The surface that this nanobody covers on its target, a bacterial Rieske domain-containing protein, combines exposed hydrophobic side chains and a lysine on strands with a rim of largely polar loops. Nothing here was tested at the bench: all structures and effects on binding are computed predictions.

Target sequence: MKFLCDINALQNDSVVCAIGFSKNAKQYIVISQGKRIFVYRNRCPHLNKTLNPQDQQLLDLHNNFIFCANHSALFTIDQGLCIKGPCTGQYLQKVASKVVGQQLLIDS

Starting nanobody: QVQLQESGGGLVQAGGSLRLSCAASGSISGLILMDWDRQAPGKQRELVATIFSGGRTNYADSVKGRFTISRDNAKNTVYLQMNSLKPEDTAVYYCNAFLSLGPGDYTEYWGQGTQVTVSS

Backbone model:
Amino acid sequence: MKFLCDINALQNDSVVCAIGFSKNAKQYIVISQGKRIFVYRNRCPHLNKTLNPQDQQLLDLHNNFIFCANHSALFTIDQGLCIKGPCTGQYLQKVASKVVGQQLLIDS
Amino acid sequence: QVQLQESGGGLVQAGGSLRLSCAASGSISGLILMDWDRQAPGKQRELVATIFSGGRTNYADSVKGRFTISRDNAKNTVYLQMNSLKPEDTAVYYCNAFLSLGPGDYTEYWGQGTQVTVSS
């Protein structure tokens, strides 16, 4: 497993796109909601593109859904299930994660 | 039951402006977002702009800086202000509304579209 971020950087109900090797390519979506942390690959199931190619915010104003700016697709936070758009019924790719101390680690 | 009615399309010269309207009739309780999409002949429908129920907006790269989406909550109407129009903006423009009907229960409504034609 590799280090993704410090959990202290995650405030309640926050979204953090972790930076991979390229500062222009954000490979992961991290959502902290209450005491739960959800990690997905930042790839739209319909297109081989990130959900936020111009660094758009990934959550709606009410923090209920993950938004893909390419096609106005919506995904559930807790399952990554597409409920609106051309990928309805498909899922974001979950990333196995674990908190060790104050570090969020992922199985890349 | 919600019905969406677009208006404001027409013929305009390049560099001109148009304002599209989408009036919603019926209850929009549970509104999550409204979109403007467009479809040119022989092309796939593409997203133009989004407005969330809370007012946050999103734009396609091709229209950013030229188009503005807005909403009048009192009239249940969404607008698309289109400035600096180009022949490439020629398309049928469709209004869309996405609503929650309850936990895990969602629905989507589309208008019939309005034609925008931009001449050189």

Residues are numbered sequentially along each chain, without an antibody numbering scheme. Each variant is compared with the parent sequence, the best design up to that point.

What does F52W, in the binder's CDR2, do? Predicted affinity decreases sharply. Phe52 rests against target Asp60 and Phe67, whereas tryptophan keeps Phe67 and trades Asp60 for Ser72 and Leu74. The binder shifts, suggesting that the larger ring does not fit the original arrangement.

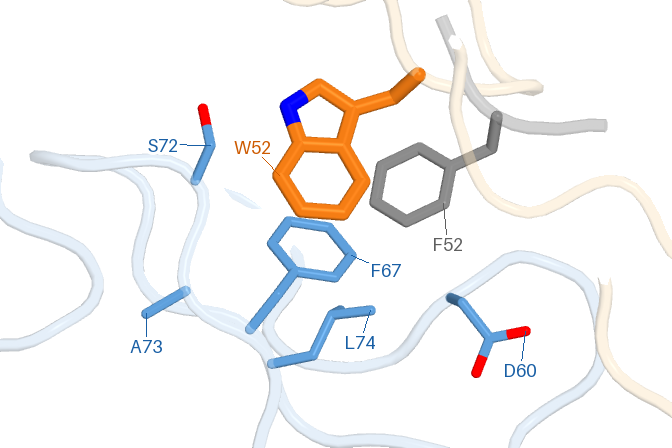
F52W near target Asp60, Phe67 and Leu74, with the old side chain gray, the new one orange and target residues blue. The close-ups each come from a single predicted structure, whose polar contacts are dashed; the discussion ignores those that don't recur across predictions.

What if F52W comes with two more CDR2 edits, R56Y and N58K? The combination is predicted to diminish binding. The binder again shifts. Tyr56 lies against target Gln56, Phe67 and Ala69 but loses arginine's hydrogen bonds to Gln57 and Leu59, while binder Lys58 only grazes the surface.

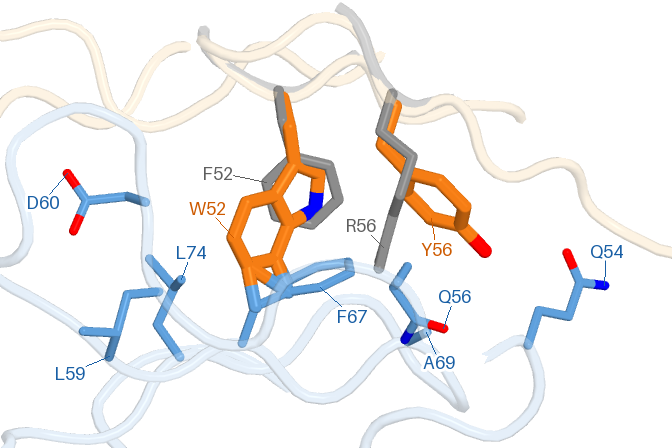
R56Y and F52W near target Gln56 and Phe67, with the old binder overlaid on the new pose.

How does G104R fare in CDR3? It is predicted to boost binding. Glycine has no stable contact, while arginine forms a salt bridge with target Asp78. Binder Leu33 and Phe98 also gain packing against target Phe67 and Phe65, respectively. These gains apparently outweigh a lost salt bridge between binder Glu108 and target Lys84, and G104R enters the parent sequence.

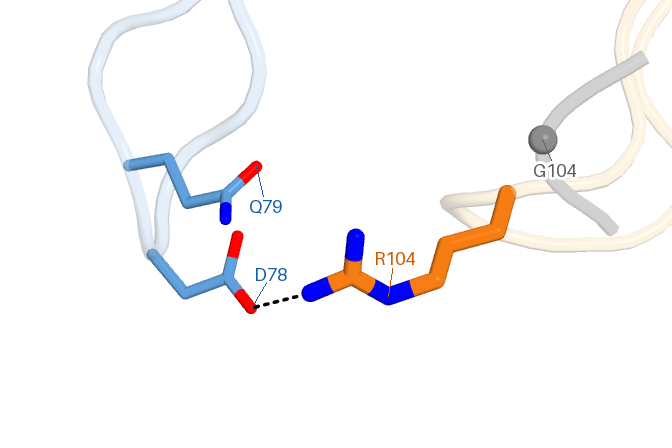
G104R beside target Asp78 and Gln79.

What comes of F52M and R56I in CDR2 with P103W in CDR3? Predicted affinity decreases. Proline hardly reaches the target, whereas Trp103 meets target Gln33 and Asp78. However, binder Met52 and Ile56 contact only target Phe67, and the lost arginine hydrogen bonds may cost more than tryptophan adds.

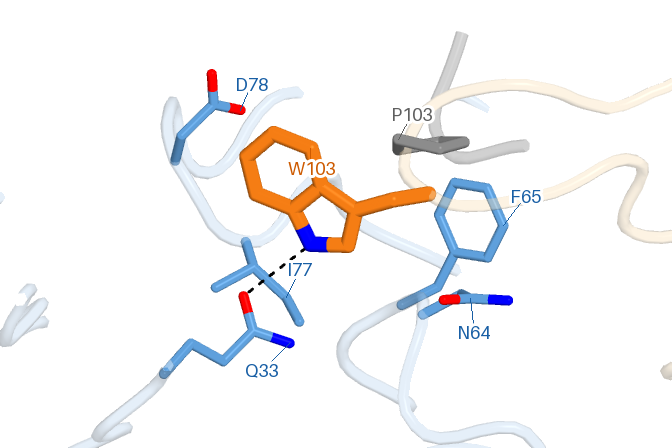
P103W beside target Gln33 and Asp78.

Does N96T, at the base of CDR3, matter? It is predicted to be highly deleterious. Asn96 merely brushes target Lys84, threonine has no lasting contact, and binder Glu108 even regains its salt bridge. The contacts do not explain this loss.

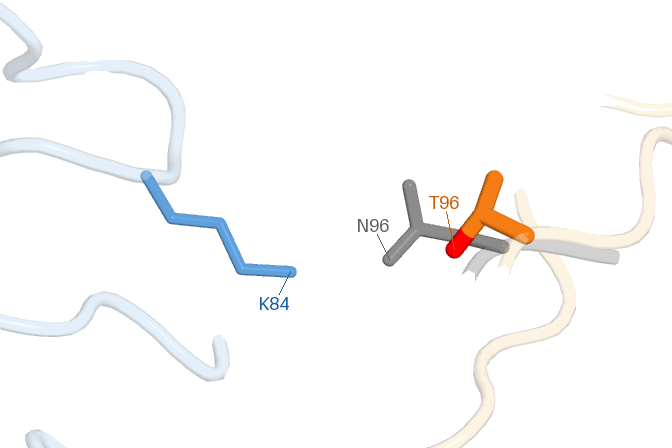
N96T near target Lys84.

What happens with R104F in CDR3? This edit is predicted to be damaging. An uncharged ring cannot replace the salt bridge to target Asp78, and it finds no other partner. The packing gained with Arg104 disappears too.

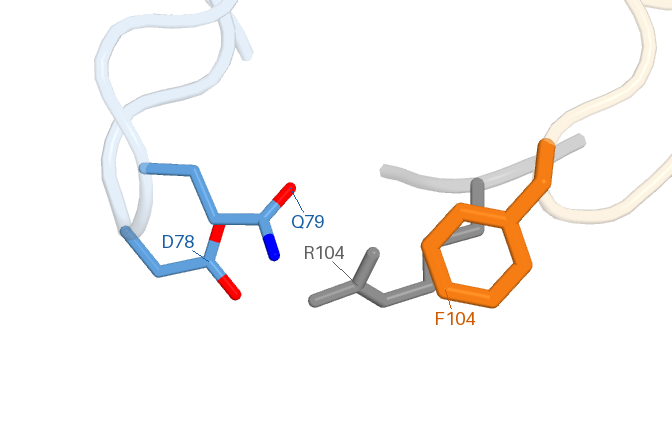
R104F near target Asp78 and Gln79.

And S100G, in the same loop? Predicted affinity decreases. Serine sits against target Phe65, which glycine scarcely reaches. Removing the side chain may also make CDR3 more flexible and harder to hold in place.

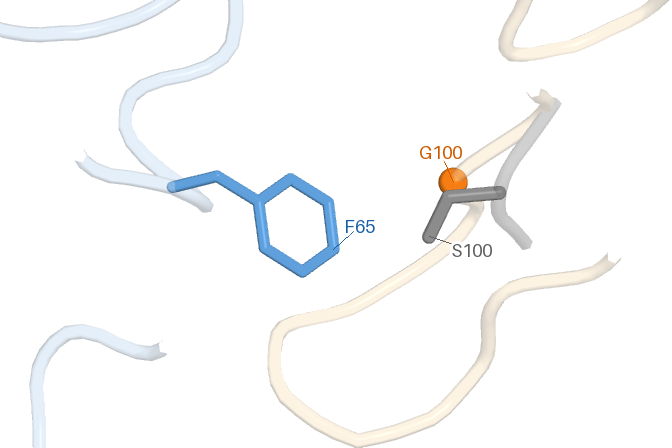
S100G beside target Phe65.

How does the CDR2 edit R56I behave alone? It is predicted to diminish binding. Isoleucine finds target Phe67, but its hydrocarbon side chain cannot donate arginine's hydrogen bonds to the backbone of target Gln57 and Leu59. That loop seems to prefer a long, polar partner.

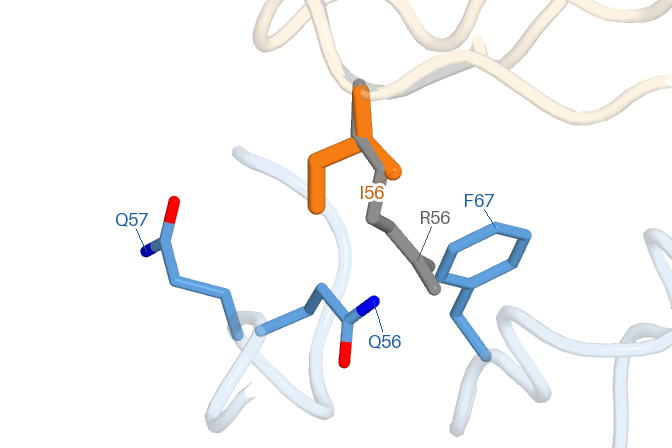
R56I near target Gln57 and Phe67, with the old binder overlaid on the new pose.

What about F52V and G54W in CDR2, together with R104H in CDR3? The set is predicted to be deleterious. Trp54 spreads over target Gln57, Asp60, Leu61 and Phe67, far beyond glycine's reach. Yet binder position 52 loses target Asp60, and His104 offers target Asp78 a hydrogen bond in place of a salt bridge. Broader contact at one position need not improve the whole.

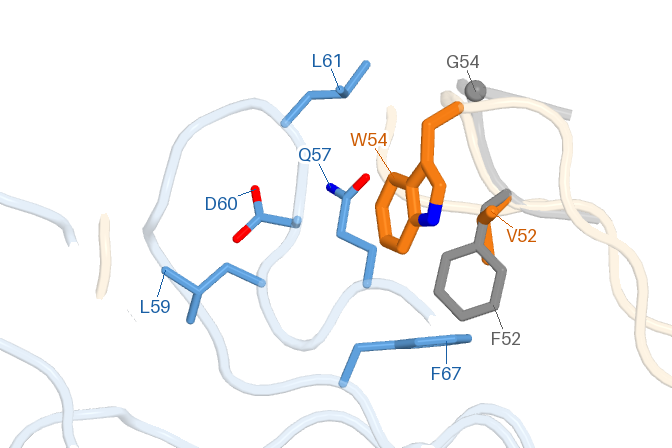
G54W and F52V near target Asp60, Leu61 and Phe67, with the old binder overlaid on the new pose.

How does CDR3 take N96R, F98L and G102S? Predicted affinity decreases steeply, and the variant cannot be placed reliably on the target. In the parent sequence, Phe98 contacts target Phe65, Leu74, Ile83 and Lys84. Shrinking it while adding a positive charge near that lysine could disrupt the site.

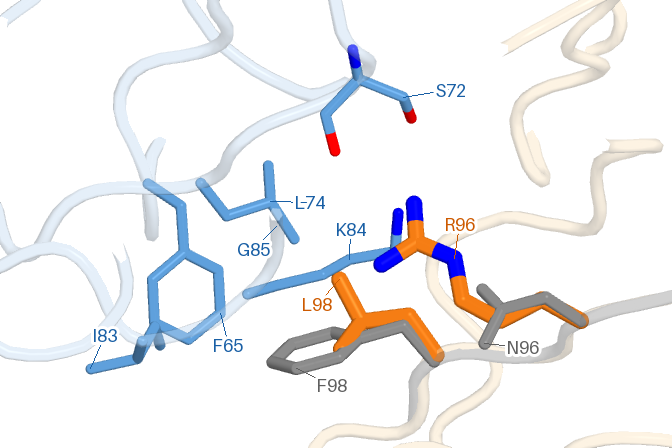
F98L and N96R near target Leu74 and Lys84, with the variant overlaid on the earlier design's pose.

What if F98L instead accompanies S53T in CDR2 and P103D in CDR3? This variant is predicted to be very damaging. Leu98 retains target Leu74 and Lys84 but loses Phe65 and Ile83, and the other two positions lose their faint contacts. Poorer coverage of the hydrophobic patch is a plausible cause, though F98L is not isolated.

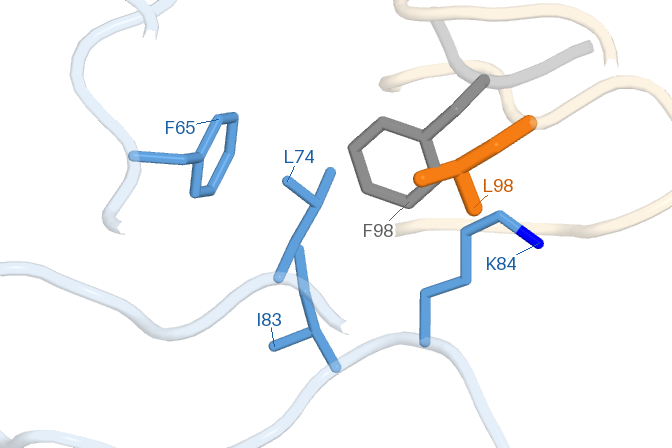
F98L among target Phe65, Leu74, Ile83 and Lys84.

What does E108W do near the end of CDR3? It is predicted to diminish binding greatly, leaving no dependable bound structure. Glutamate lies against target Lys84, so a bulky neutral ring probably removes a favorable charge and crowds the site.

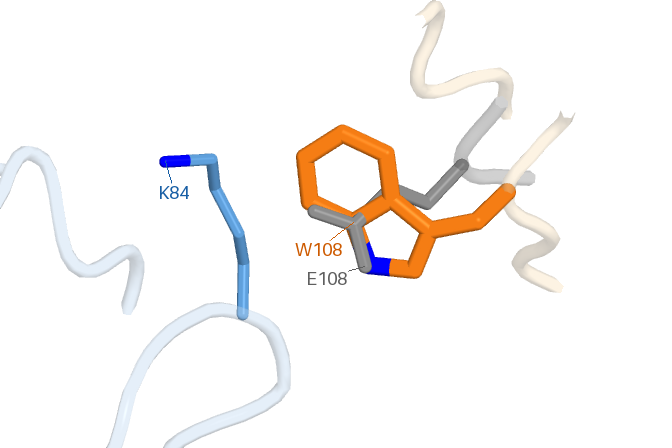
E108W beside target Lys84.

How do F52L in CDR2 and R104G and T107R in CDR3 work together? They are predicted to be beneficial, and all three pass into the parent sequence. Leu52 preserves the contacts with target Asp60 and Phe67. Returning to Gly104 gives up the salt bridge to target Asp78, and binder Arg107 has no stable partner. Elsewhere, binder Ile32 and Ser53 now engage target Asn63, by packing and a hydrogen bond respectively. The smaller leucine may let the loops settle differently, but no single edit can take the credit.

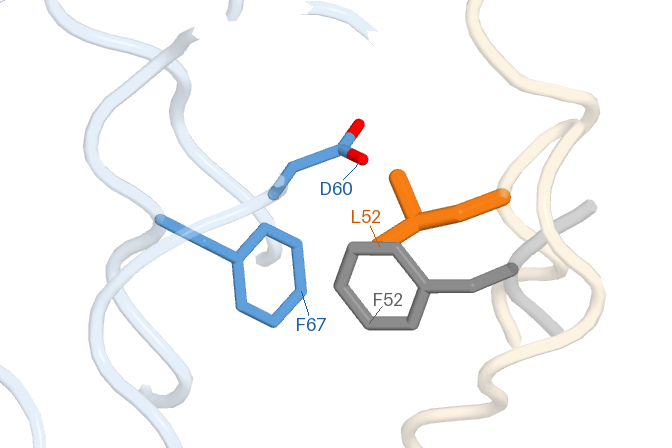
F52L beside target Asp60 and Phe67.

What follows from S53A in CDR2 with F98H and Y106F in CDR3? Predicted affinity decreases. Alanine cannot keep serine's hydrogen bond to target Asn63, and the more polar His98 loses target Leu74 and Ile83. Binder Phe106 keeps tyrosine's contacts, so the other edits seem likelier causes.

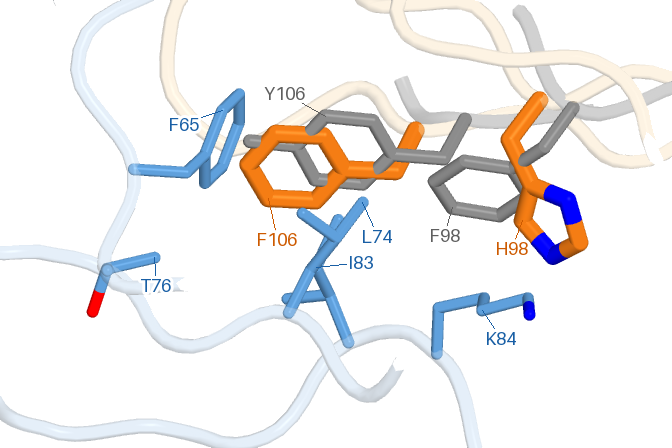
Y106F and F98H near target Phe65, Ile83 and Lys84.

What is the effect of I32T in CDR1 with N96Q and F98L in CDR3? The trio is predicted to be strongly deleterious, and its placement is uncertain. In the parent sequence, Ile32 touches target Asn63 and Phe65, Asn96 hydrogen-bonds to target Lys84, and Phe98 covers the hydrophobic patch. Disturbing any of these could contribute.

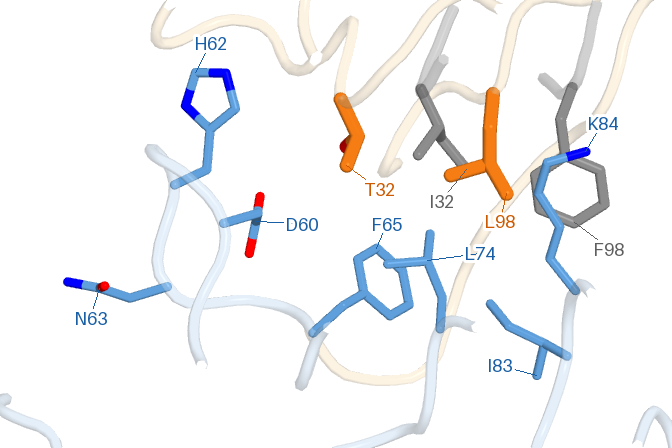
I32T and F98L near target Asn63, Phe65 and Leu74.

Does Y106V change much in CDR3? Predicted affinity decreases markedly. Valine still contacts target Phe65 and Ile83, though presumably over less area than a tyrosine ring. Farther away, binder Ile32 and Ser53 lose target Asn63, which suggests that the effect spreads across the interface.

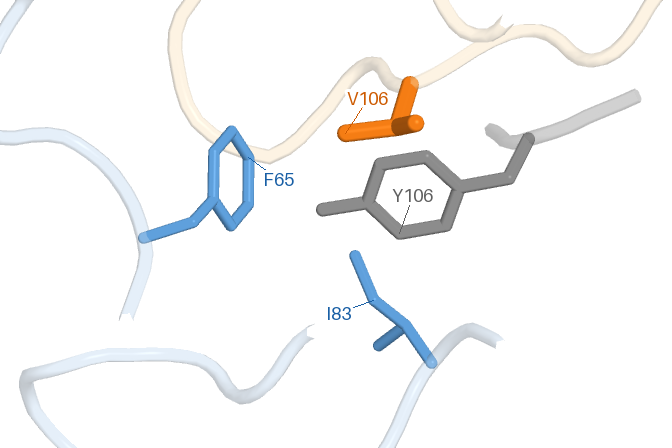
Y106V beside target Phe65 and Ile83.

What of L52K and N58Y in CDR2, joined by F98M in CDR3? They are predicted to be severely damaging, with no trustworthy complex to inspect. Possible causes include placing a charge beside target Phe67, losing binder Asn58's hydrogen bonds to target Ala69 and Ser72, and removing the ring at binder position 98.

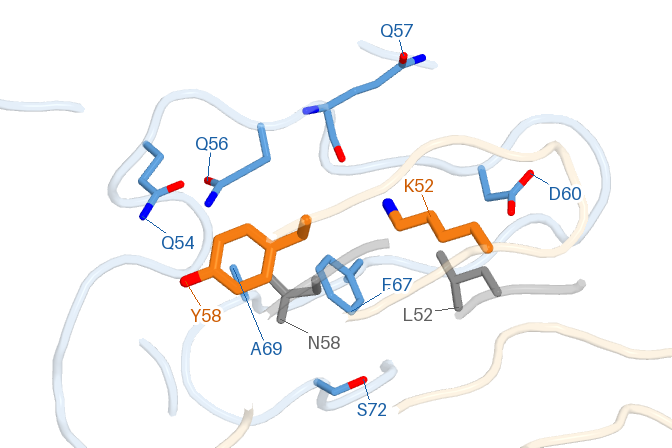
N58Y and L52K near target Phe67, Ala69 and Ser72.

How does the binder respond to I32F in CDR1 with G54I and R56K in CDR2? These edits are predicted to diminish binding drastically, and no reliable arrangement emerges. The first two add bulk near target His62, Asn63 and Phe65, where room may be limited. Lysine keeps arginine's charge but may not reproduce its hydrogen bond to the target Gln57 backbone.

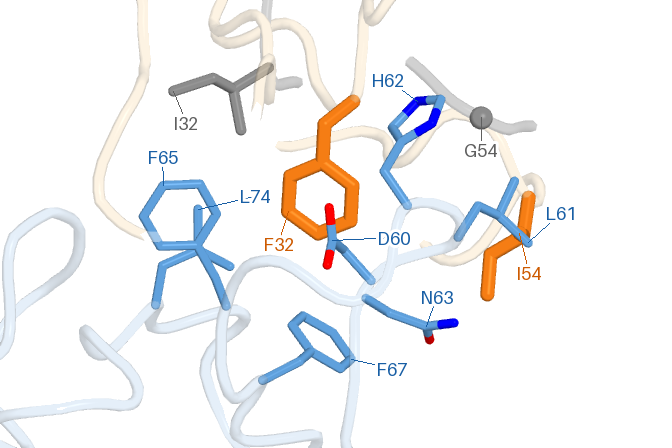
I32F and G54I near target His62, Asn63 and Phe65.

What happens when R56G removes that CDR2 side chain? Predicted affinity decreases sharply. Arginine both leans on target Gln57 and hydrogen-bonds to its backbone, while glycine does neither. Binder Asn58 and Asn96 also lose hydrogen bonds, consistent with Arg56 steadying the wider interface.

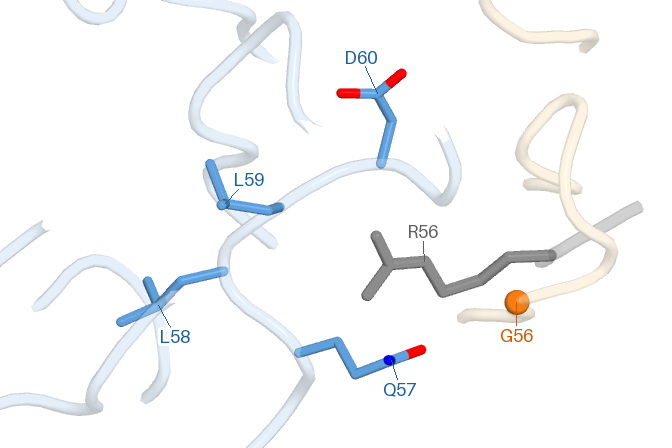
R56G beside target Gln57 and Leu59.

The best design overall carries F52L and T107R, with position 104 back at its original glycine. Its predicted affinity is far above that of the starting nanobody, and its interface is modelled with confidence.

Final sequence: QVQLQESGGGLVQAGGSLRLSCAASGSISGLILMDWDRQAPGKQRELVATILSGGRTNYADSVKGRFTISRDNAKNTVYLQMNSLKPEDTAVYYCNAFLSLGPGDYREYWGQGTQVTVSS

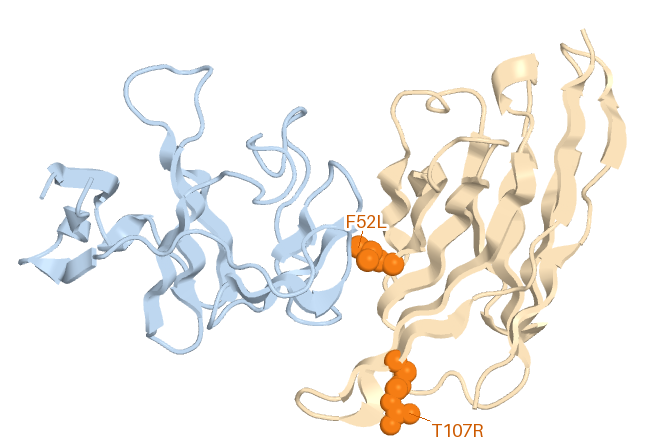
The final complex, with the target pale blue, the binder pale orange and the side chains changed by F52L and T107R as orange spheres.

The predictions favor a binder that covers target Phe65, Leu74 and Ile83 with aromatic rings at positions 98 and 106, supported by its aliphatic Ile32 and Leu33. Around target Lys84, they favor the binder's acidic Asp35 and Glu108 and the small amide of Asn96. In CDR2, they favor leucine at 52 against target Phe67, arginine at 56 for the target Gln57 backbone, and small hydrogen-bonding side chains at 50, 53 and 58. A salt bridge from binder position 104 appears helpful but dispensable, and the role of Arg107 remains unexplained. The predictions argue against tryptophan at 52 or 108, threonine at 96, glycine at 100, and replacing Arg56 or the ring at 106. Every variant that replaces Phe98 also fares worse, although always alongside other edits.